Client: The target is an HTH hxlR-type domain-containing protein from an unclassified Phenylobacterium.

Target sequence: MRWGDLAADDCPIARVQSVIGDRWTALILRDALRGVTRFDGFHARLACSRMMVSKRLAHLVECGVLEQRPYQFNPVRYDYLPTERGRALGPILKMMAQWGEAWMPKASQA

Starting antibody Fv: VH: EVQLQQSGPELEKPGASVKISCKASGYTFTDYFMNWVKQSNGKSLEWIGNIDSEFGKISYNQKFKGRATLTVDKSSSTAYMQLKSLTSEDSAVYYCARSDSLDQVMDYWGQGTTLTVSS VL: DIQMTQSPASLSASVGETVTITCRASKNIYNALAWYQQKQGKSPQLLVYNAFFLAEGVPSRFSGSGSGTQFSLKINSLQPEDFGSYYCQHILSPEKTFGGGTKLEIK

Predicted structure:
Amino acid sequence: MRWGDLAADDCPIARVQSVIGDRWTALILRDALRGVTRFDGFHARLACSRMMVSKRLAHLVECGVLEQRPYQFNPVRYDYLPTERGRALGPILKMMAQWGEAWMPKASQA
Amino acid sequence: EVQLQQSGPELEKPGASVKISCKASGYTFTDYFMNWVKQSNGKSLEWIGNIDSEFGKISYNQKFKGRATLTVDKSSSTAYMQLKSLTSEDSAVYYCARSDSLDQVMDYWGQGTTLTVSS
Amino acid sequence: DIQMTQSPASLSASVGETVTITCRASKNIYNALAWYQQKQGKSPQLLVYNAFFLAEGVPSRFSGSGSGTQFSLKINSLQPEDFGSYYCQHILSPEKTFGGGTKLEIK
Repeated sequence: MRWGDLAADDCPIARVQSVIGDRWTALILRDALRGVTRFDGFHARLACSRMMVSKRLAHLVECGVLEQRPYQFNPVRYDYLPTERGRALGPILKMMAQWGEAWMPKASQA
Repeated sequence: EVQLQQSGPELEKPGASVKISCKASGYTFTDYFMNWVKQSNGKSLEWIGNIDSEFGKISYNQKFKGRATLTVDKSSSTAYMQLKSLTSEDSAVYYCARSDSLDQVMDYWGQGTTLTVSS
Repeated sequence: DIQMTQSPASLSASVGETVTITCRASKNIYNALAWYQQKQGKSPQLLVYNAFFLAEGVPSRFSGSGSGTQFSLKINSLQPEDFGSYYCQHILSPEKTFGGGTKLEIK
């Protein structure tokens, strides 16, 4: 069900979904908050295509959650760093992890 | 059982340097940041900085930048704080405390290291 | 720089009483506030995170509240083990400023 642009929805949870509400974006943000800054670092930690990582990093920059800082020119390459807005999402991710540990524990071979 | 074991008390002269250690056990050292906190006169708490134990990225309180140096040794699960150009105002108890990268909250603390700086 | 103003600086109370400690931030810190307890001669210990949530093992007589710039820690039905010092801390900006502390003493 589409209600148009989630970023403009009356529901604040829906507005947050416009930022992190897909399969990969919250995991990319998790890794950025952990200290990963480079594209290859993000890609190495996820089982998704380089195109998907590129789109999600661009999305997080557009949302003001990450910012780019060049570390190389010719060609330009970026570090991706959390903003204050991005760091404020960290506690939300922590609660998701706590829920997952409580209700979806990793199975081990008996 | 998470444990942070700090090195013992230090007595130093003004102008000297000191290096305090914090050995972690009971958890995966590289999954957390290590913070350092100064407690003056048994009351005031000041955050000195933290270090990412895996990637080595450091954030400092501006008050301590240039005088404090934070490092880690992943192989021994040990964090270090070096403080140089000591003055009597550096006399305090220093704590290490780990934090989660997501919420930055200091959930386990070391026992503290007393530093006395006197002439 | 975000400054944390904690009050009162000291507080005397009897076992069984309910006390409230407050913390004010110099600017909006949303819910990015932690409370710590430090018993005499011991290290600080996490009590409350994200303004509301009790750390593991913390008794339900403790509660945190507030958002934005005004925060409170409430201790219902004080027990002998609750006496000590309490500190708030913001965790929003890279610098993590503490309040000045509240010493809670037995009357």

Consultant: Every structure and outcome here is a computed prediction, with nothing measured in a lab.

Client: Numbering each chain sequentially, with H: and L: for the binder's heavy and light chains and no prefix for the target, would you expect L:L92Y to help engagement?

Consultant: No, it is predicted to hinder engagement. L:Leu92 in CDR-L3 packs against the target's helical Glu84, and with tyrosine there is no reliable pose. The larger ring may fit poorly at that spot.

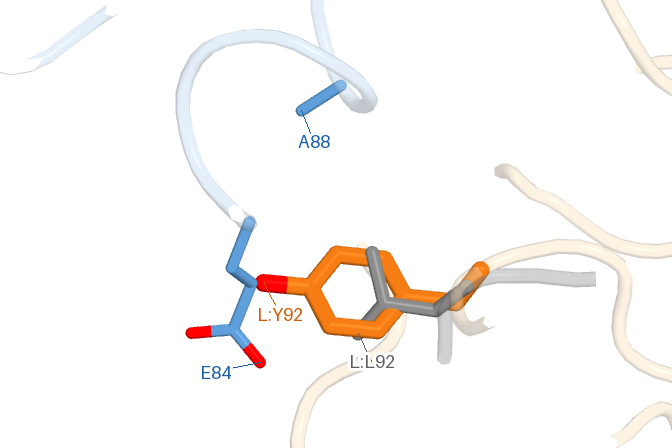
L:L92Y near Glu84 and Ala88, with the old side chain gray, the new one orange and target residues blue. In every panel, a dashed line is a polar contact in that particular model; a bond that most other predictions lack is treated as absent in the text.

Client: Do H:Y32T and H:F55L together strengthen the binder's hold?

Consultant: No, predicted binding gets weaker. H:Tyr32 in CDR-H1 only grazes Arg34, while H:Phe55 in CDR-H2 rests on the loop residues Gly35 and Val36. With both rings gone, the binder's placement becomes uncertain. Losing the cover over that loop is a plausible cause, but neither swap is tested alone.

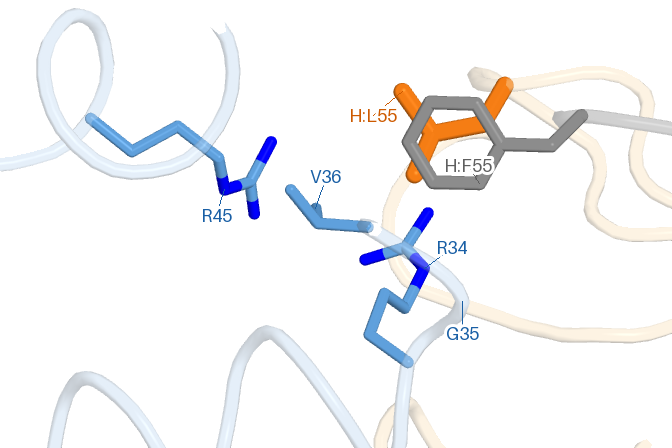
H:F55L with Arg34, Gly35, Val36 and Arg45.

Client: Does H:D103Y reduce affinity?

Consultant: Yes, the prediction is that it does. H:Asp103 in CDR-H3 lies against Pro91, in a target helix. Tyrosine adds bulk and removes a negative charge, and either might explain why the variant finds no convincing pose.

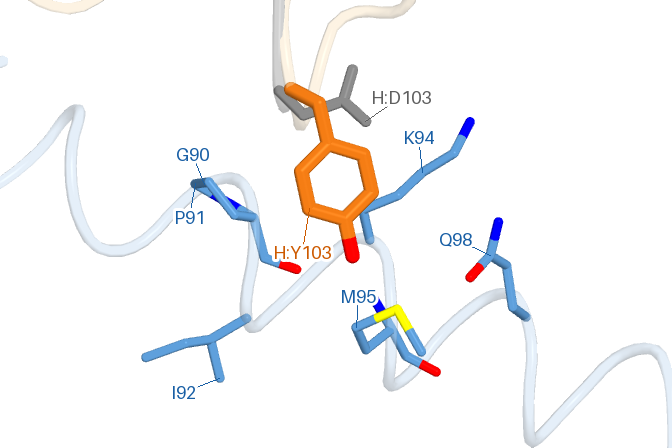
H:D103Y laid onto the earlier design's pose, near Pro91, Lys94 and Met95.

Client: Is it true that H:D31Y would leave binding unaffected?

Consultant: No, binding is expected to drop. H:Asp31 in CDR-H1 makes only glancing contact with Arg34, and the tyrosine variant cannot be placed with confidence. So small a contact explains little, though an acid near that arginine may be useful.

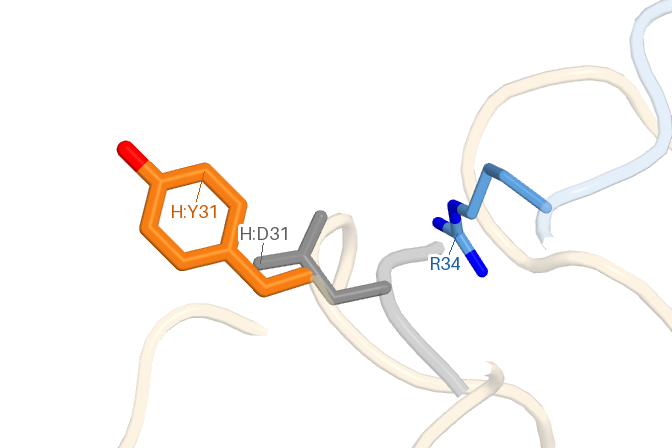
H:D31Y beside Arg34.

Client: Does the H:L102I variant lose affinity?

Consultant: Yes, it loses predicted affinity. H:Leu102 in CDR-H3 nestles among Arg30, Leu33, Gly90, Leu93 and Lys94, and isoleucine leaves the pose unresolved. It is similarly hydrophobic but branches closer to the backbone, which suggests that this pocket is particular about shape.

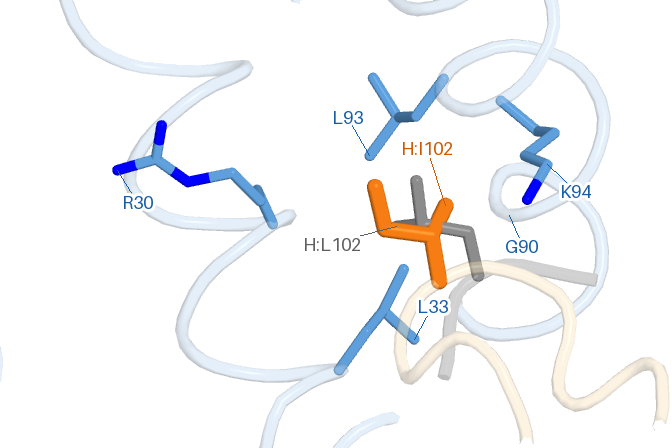
H:L102I among Arg30, Leu33, Gly90, Leu93 and Lys94.

Client: Would you expect H:D100Q to help the binder engage?

Consultant: No, it should hinder engagement, going by the prediction. H:Asp100 in CDR-H3 packs against Lys94 and forms a salt bridge with it. Neutral glutamine cannot supply that charge pairing, which may be why no dependable pose emerges.

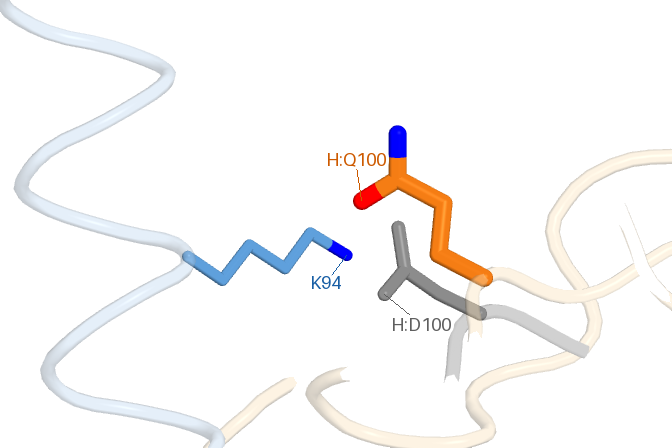
H:D100Q beside Lys94.

Client: Does H:S101K strengthen the hold on the target?

Consultant: Yes, predicted binding strengthens greatly, and this variant becomes the baseline. Both serine and lysine pack against Arg34 at this CDR-H3 position, and the backbone hydrogen bond from H:Thr30 to Arg34 disappears. Those contacts don't account for the gain, especially with a positive charge arriving beside an arginine.

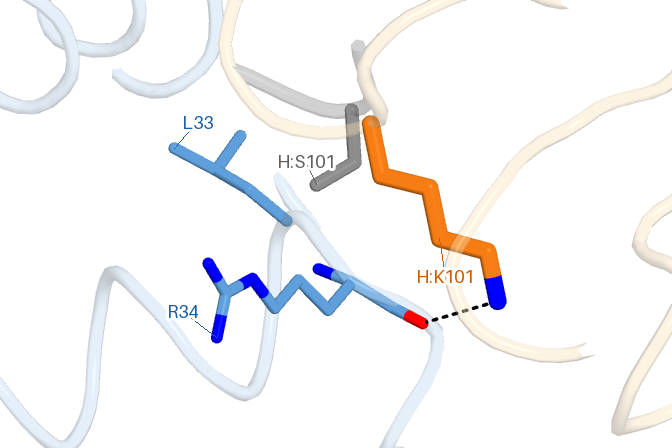
H:S101K with Leu33 and Arg34.

Client: Does L:Y30H reduce affinity?

Consultant: No, it leaves predicted affinity about as it is. L:Tyr30 in CDR-L1 packs on Ala88, whereas histidine just brushes Glu84, and H:Leu102 picks up contact with Gly90. The tyrosine's packing seems dispensable, and the baseline stays.

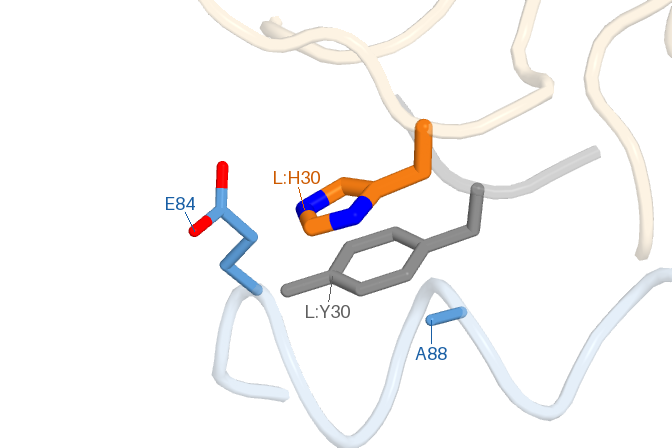
L:Y30H near Glu84 and Ala88.

Client: Is it true that H:K101G with L:K27I would leave binding unaffected?

Consultant: No, predicted binding drops sharply, and no credible pose remains. Glycine removes the side chain that H:Lys101 lays against Arg34 and may loosen the loop. Isoleucine removes the charge that lets L:Lys27, in CDR-L1, form a salt bridge with Glu84. Either loss could matter.

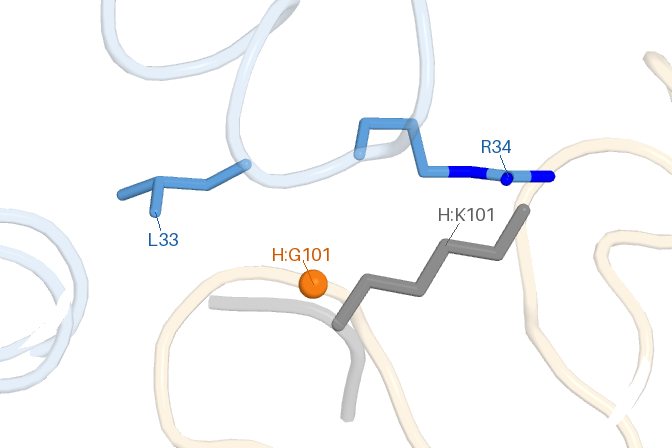
H:K101G with Leu33 and Arg34.

Client: Does the variant with H:K57R and L:P94I lose affinity?

Consultant: No, it gains predicted affinity, and both swaps join the baseline. H:Lys57 in CDR-H2 hardly reaches Leu81, but arginine hydrogen-bonds to the backbone of Gly35. Its guanidinium group offers several donors, which suits an exposed loop backbone. In CDR-L3, L:Ile94 packs on Arg87 as the proline does. The new bond is an appealing explanation, but the credit belongs to the pair.

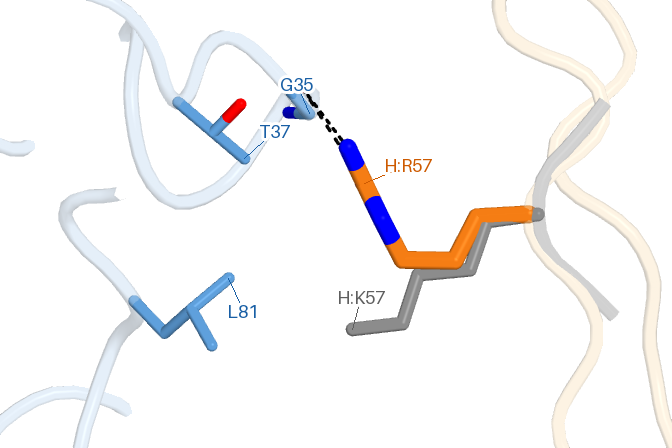
H:K57R with Gly35, Thr37 and Leu81.

Client: Would you expect H:D52N to help engagement?

Consultant: Yes, it should help according to the prediction, and it is carried forward. H:Asp52 in CDR-H2 has a salt bridge with Arg34 in the starting design, but in the current baseline it only skims Arg34 and Gly35. Asparagine hydrogen-bonds to the backbone of Arg34. Its amide can donate a hydrogen bond where a carboxylate cannot, which probably explains the gain.

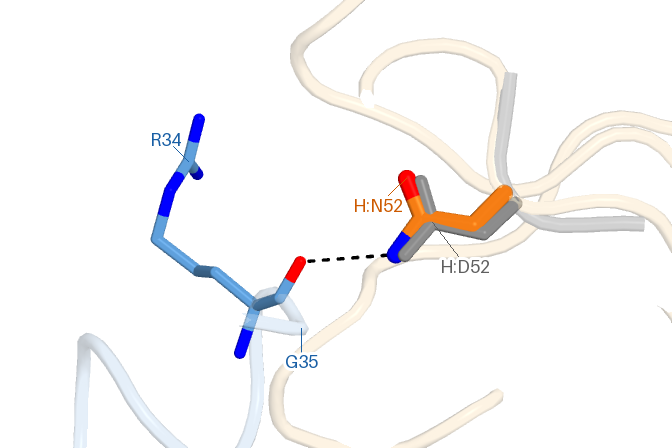
H:D52N beside Arg34 and Gly35.

Client: Do H:F55S and H:K101Q strengthen the binder's hold?

Consultant: No, modelled binding gets much weaker. Serine gives up the packing of H:Phe55 on Gly35 and Val36. In this baseline H:Lys101 hydrogen-bonds to the Arg34 backbone despite their like charges, while glutamine keeps only the packing. The salt bridges from H:Asp31 to Arg34 and from H:Glu54 to Arg45 also vanish. The grip on this whole patch seems to loosen, though the two swaps' shares are unknown.

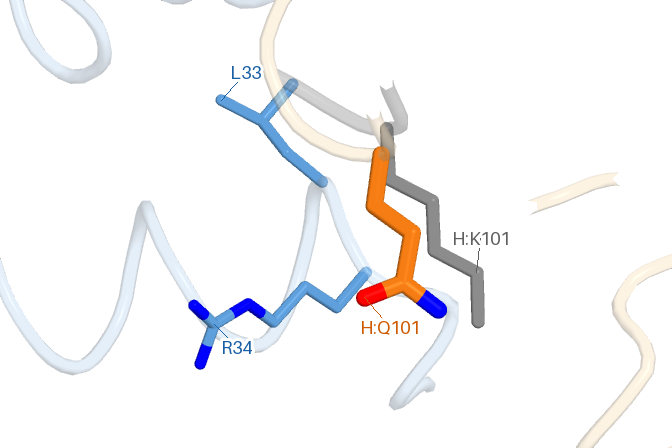
H:K101Q with Leu33 and Arg34.

Client: Does combining H:D100Q and H:K101I reduce affinity?

Consultant: Yes, it reduces predicted affinity. H:Gln100 still packs on Lys94, but a hydrogen bond replaces the salt bridge. H:Ile101 packs on Arg34 and has no side-chain donor for its backbone. H:Glu54 gains a salt bridge with Arg34 and L:Tyr49 gains packing on Lys94, apparently without making up the difference. Since H:D100Q also hurts alone in the starting design, isoleucine cannot simply take the blame.

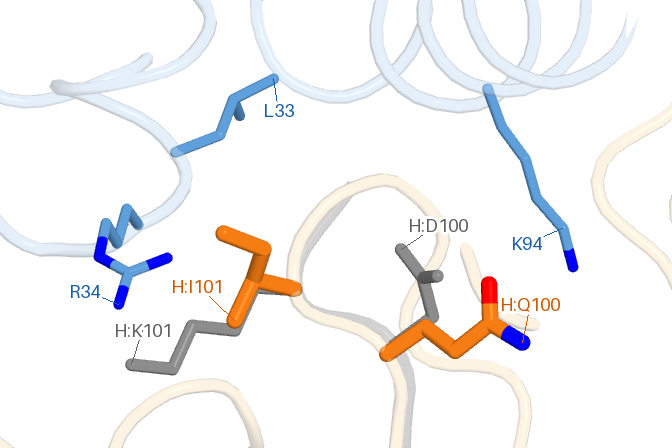
H:K101I and H:D100Q with Leu33, Arg34 and Lys94.

Client: Is it true that H:I58A would leave binding unaffected?

Consultant: Yes, it is essentially unaffected in the prediction, so the baseline stands. Neither residue at this CDR-H2 position keeps up contact with the target. The hydrogen bond from H:Lys101 to the Arg34 backbone is lost, which suggests that this bond is not the whole of the lysine's value.

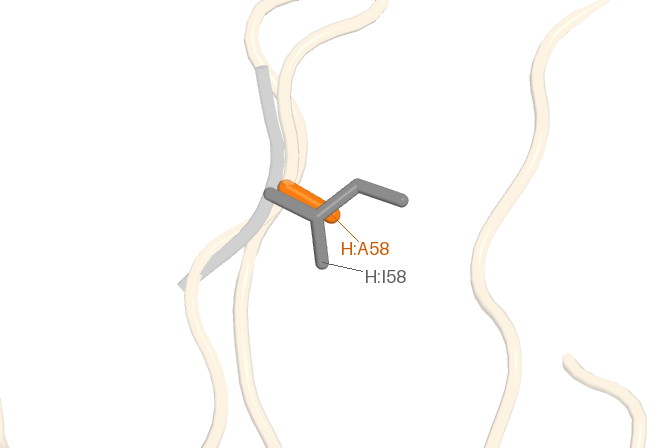
H:I58A, with no target residue close enough to be drawn.

Client: Does the variant with L:A32M and L:F53S lose affinity?

Consultant: No, predicted affinity is preserved, and neither swap is kept. In CDR-L1, methionine reaches Ala88 and Pro91, where alanine has no lasting contact. In CDR-L2, serine gives up the packing of L:Phe53 on Met95, and the framework residue L:Tyr49 loses its hydrogen bond to Gln98. Gains and losses may cancel, or all may be minor.

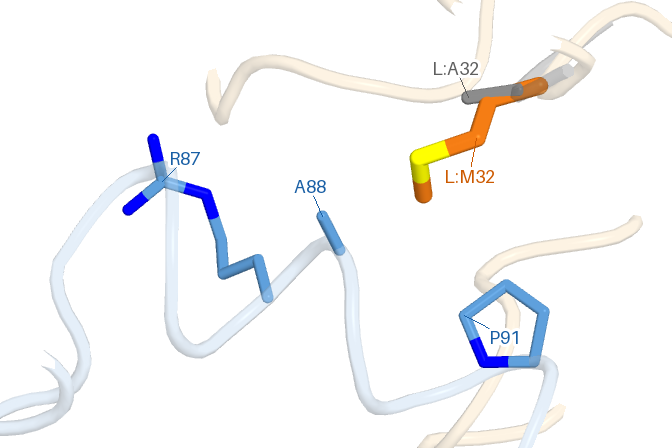
L:A32M with Arg87, Ala88 and Pro91.

Client: Would you expect L:S93G to help engagement?

Consultant: No, modelled engagement seems unaffected, and the baseline is unchanged. Serine and glycine both sit at the edge of contact with Arg87, so this CDR-L3 hydroxyl probably contributes little.

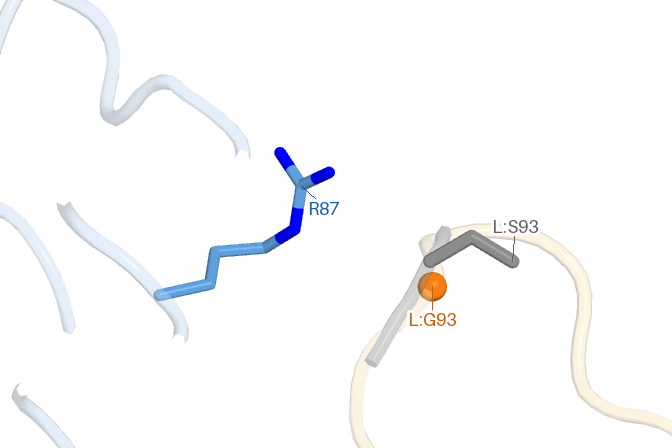
L:S93G near Arg87.

Client: Do L:F52V and L:F53S strengthen the hold?

Consultant: No, predicted binding stays roughly where it is, and neither is adopted. Position L:52 in CDR-L2 makes no consistent target contact with either side chain, and L:Ser53 again loses the packing on Met95. With no new contact to compensate here, that packing looks dispensable.

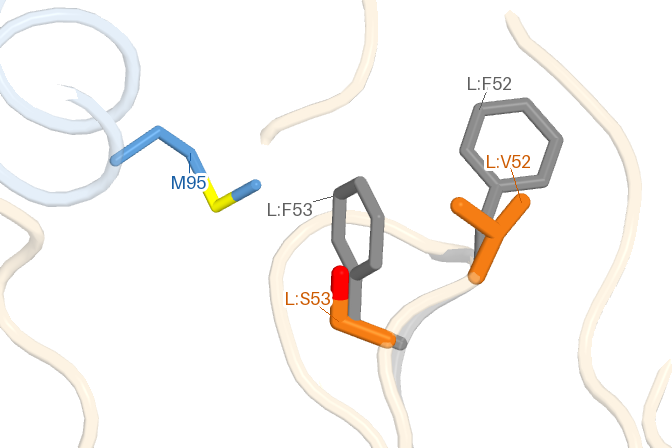
L:F53S and L:F52V with Met95.

Client: Which design comes out best overall?

Consultant: The one carrying H:D52N, H:K57R, H:S101K and L:P94I. It is predicted to bind far better than the starting design, although its modelled interface is only moderately confident.

Final sequence: VH: EVQLQQSGPELEKPGASVKISCKASGYTFTDYFMNWVKQSNGKSLEWIGNINSEFGRISYNQKFKGRATLTVDKSSSTAYMQLKSLTSEDSAVYYCARSDKLDQVMDYWGQGTTLTVSS VL: DIQMTQSPASLSASVGETVTITCRASKNIYNALAWYQQKQGKSPQLLVYNAFFLAEGVPSRFSGSGSGTQFSLKINSLQPEDFGSYYCQHILSIEKTFGGGTKLEIK

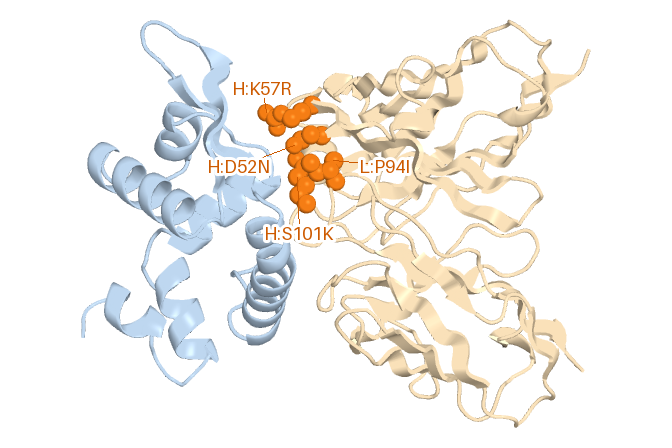
The whole final complex, with the target pale blue, the binder pale orange and side chains that differ from the start as orange spheres.

Client: What does this target want from a binder?

Consultant: The predictions favor a heavy chain that holds two neighboring patches. One is Arg34 and the loop after it. There they favor hydrogen bonds to the target backbone, from asparagine at H:52 and arginine at H:57, the latter tested only together with isoleucine at L:94. Lysine at H:101 gives the largest gain, for reasons the contacts leave unclear. H:Asp31 pairs with Arg34, H:Glu54 pairs with Arg45, and H:Phe55 covers Gly35 and Val36.

The other patch is the helical surface around Pro91 and Lys94. It favors leucine at H:102 in the pocket reaching across to Arg30 and Leu33, a negative charge at H:100 for Lys94, and the compact aspartate at H:103. On the light chain, L:Leu92 and L:Lys27 meet Glu84, while positions L:30, L:52, L:53 and L:93 look tolerant of the swaps tried, as does H:58.

The predictions argue against tyrosine at H:31, H:103 or L:92, isoleucine at H:102 and glutamine at H:100. Every variant that replaces H:Lys101 or H:Phe55 also fares worse, always alongside another swap, so both are safest kept.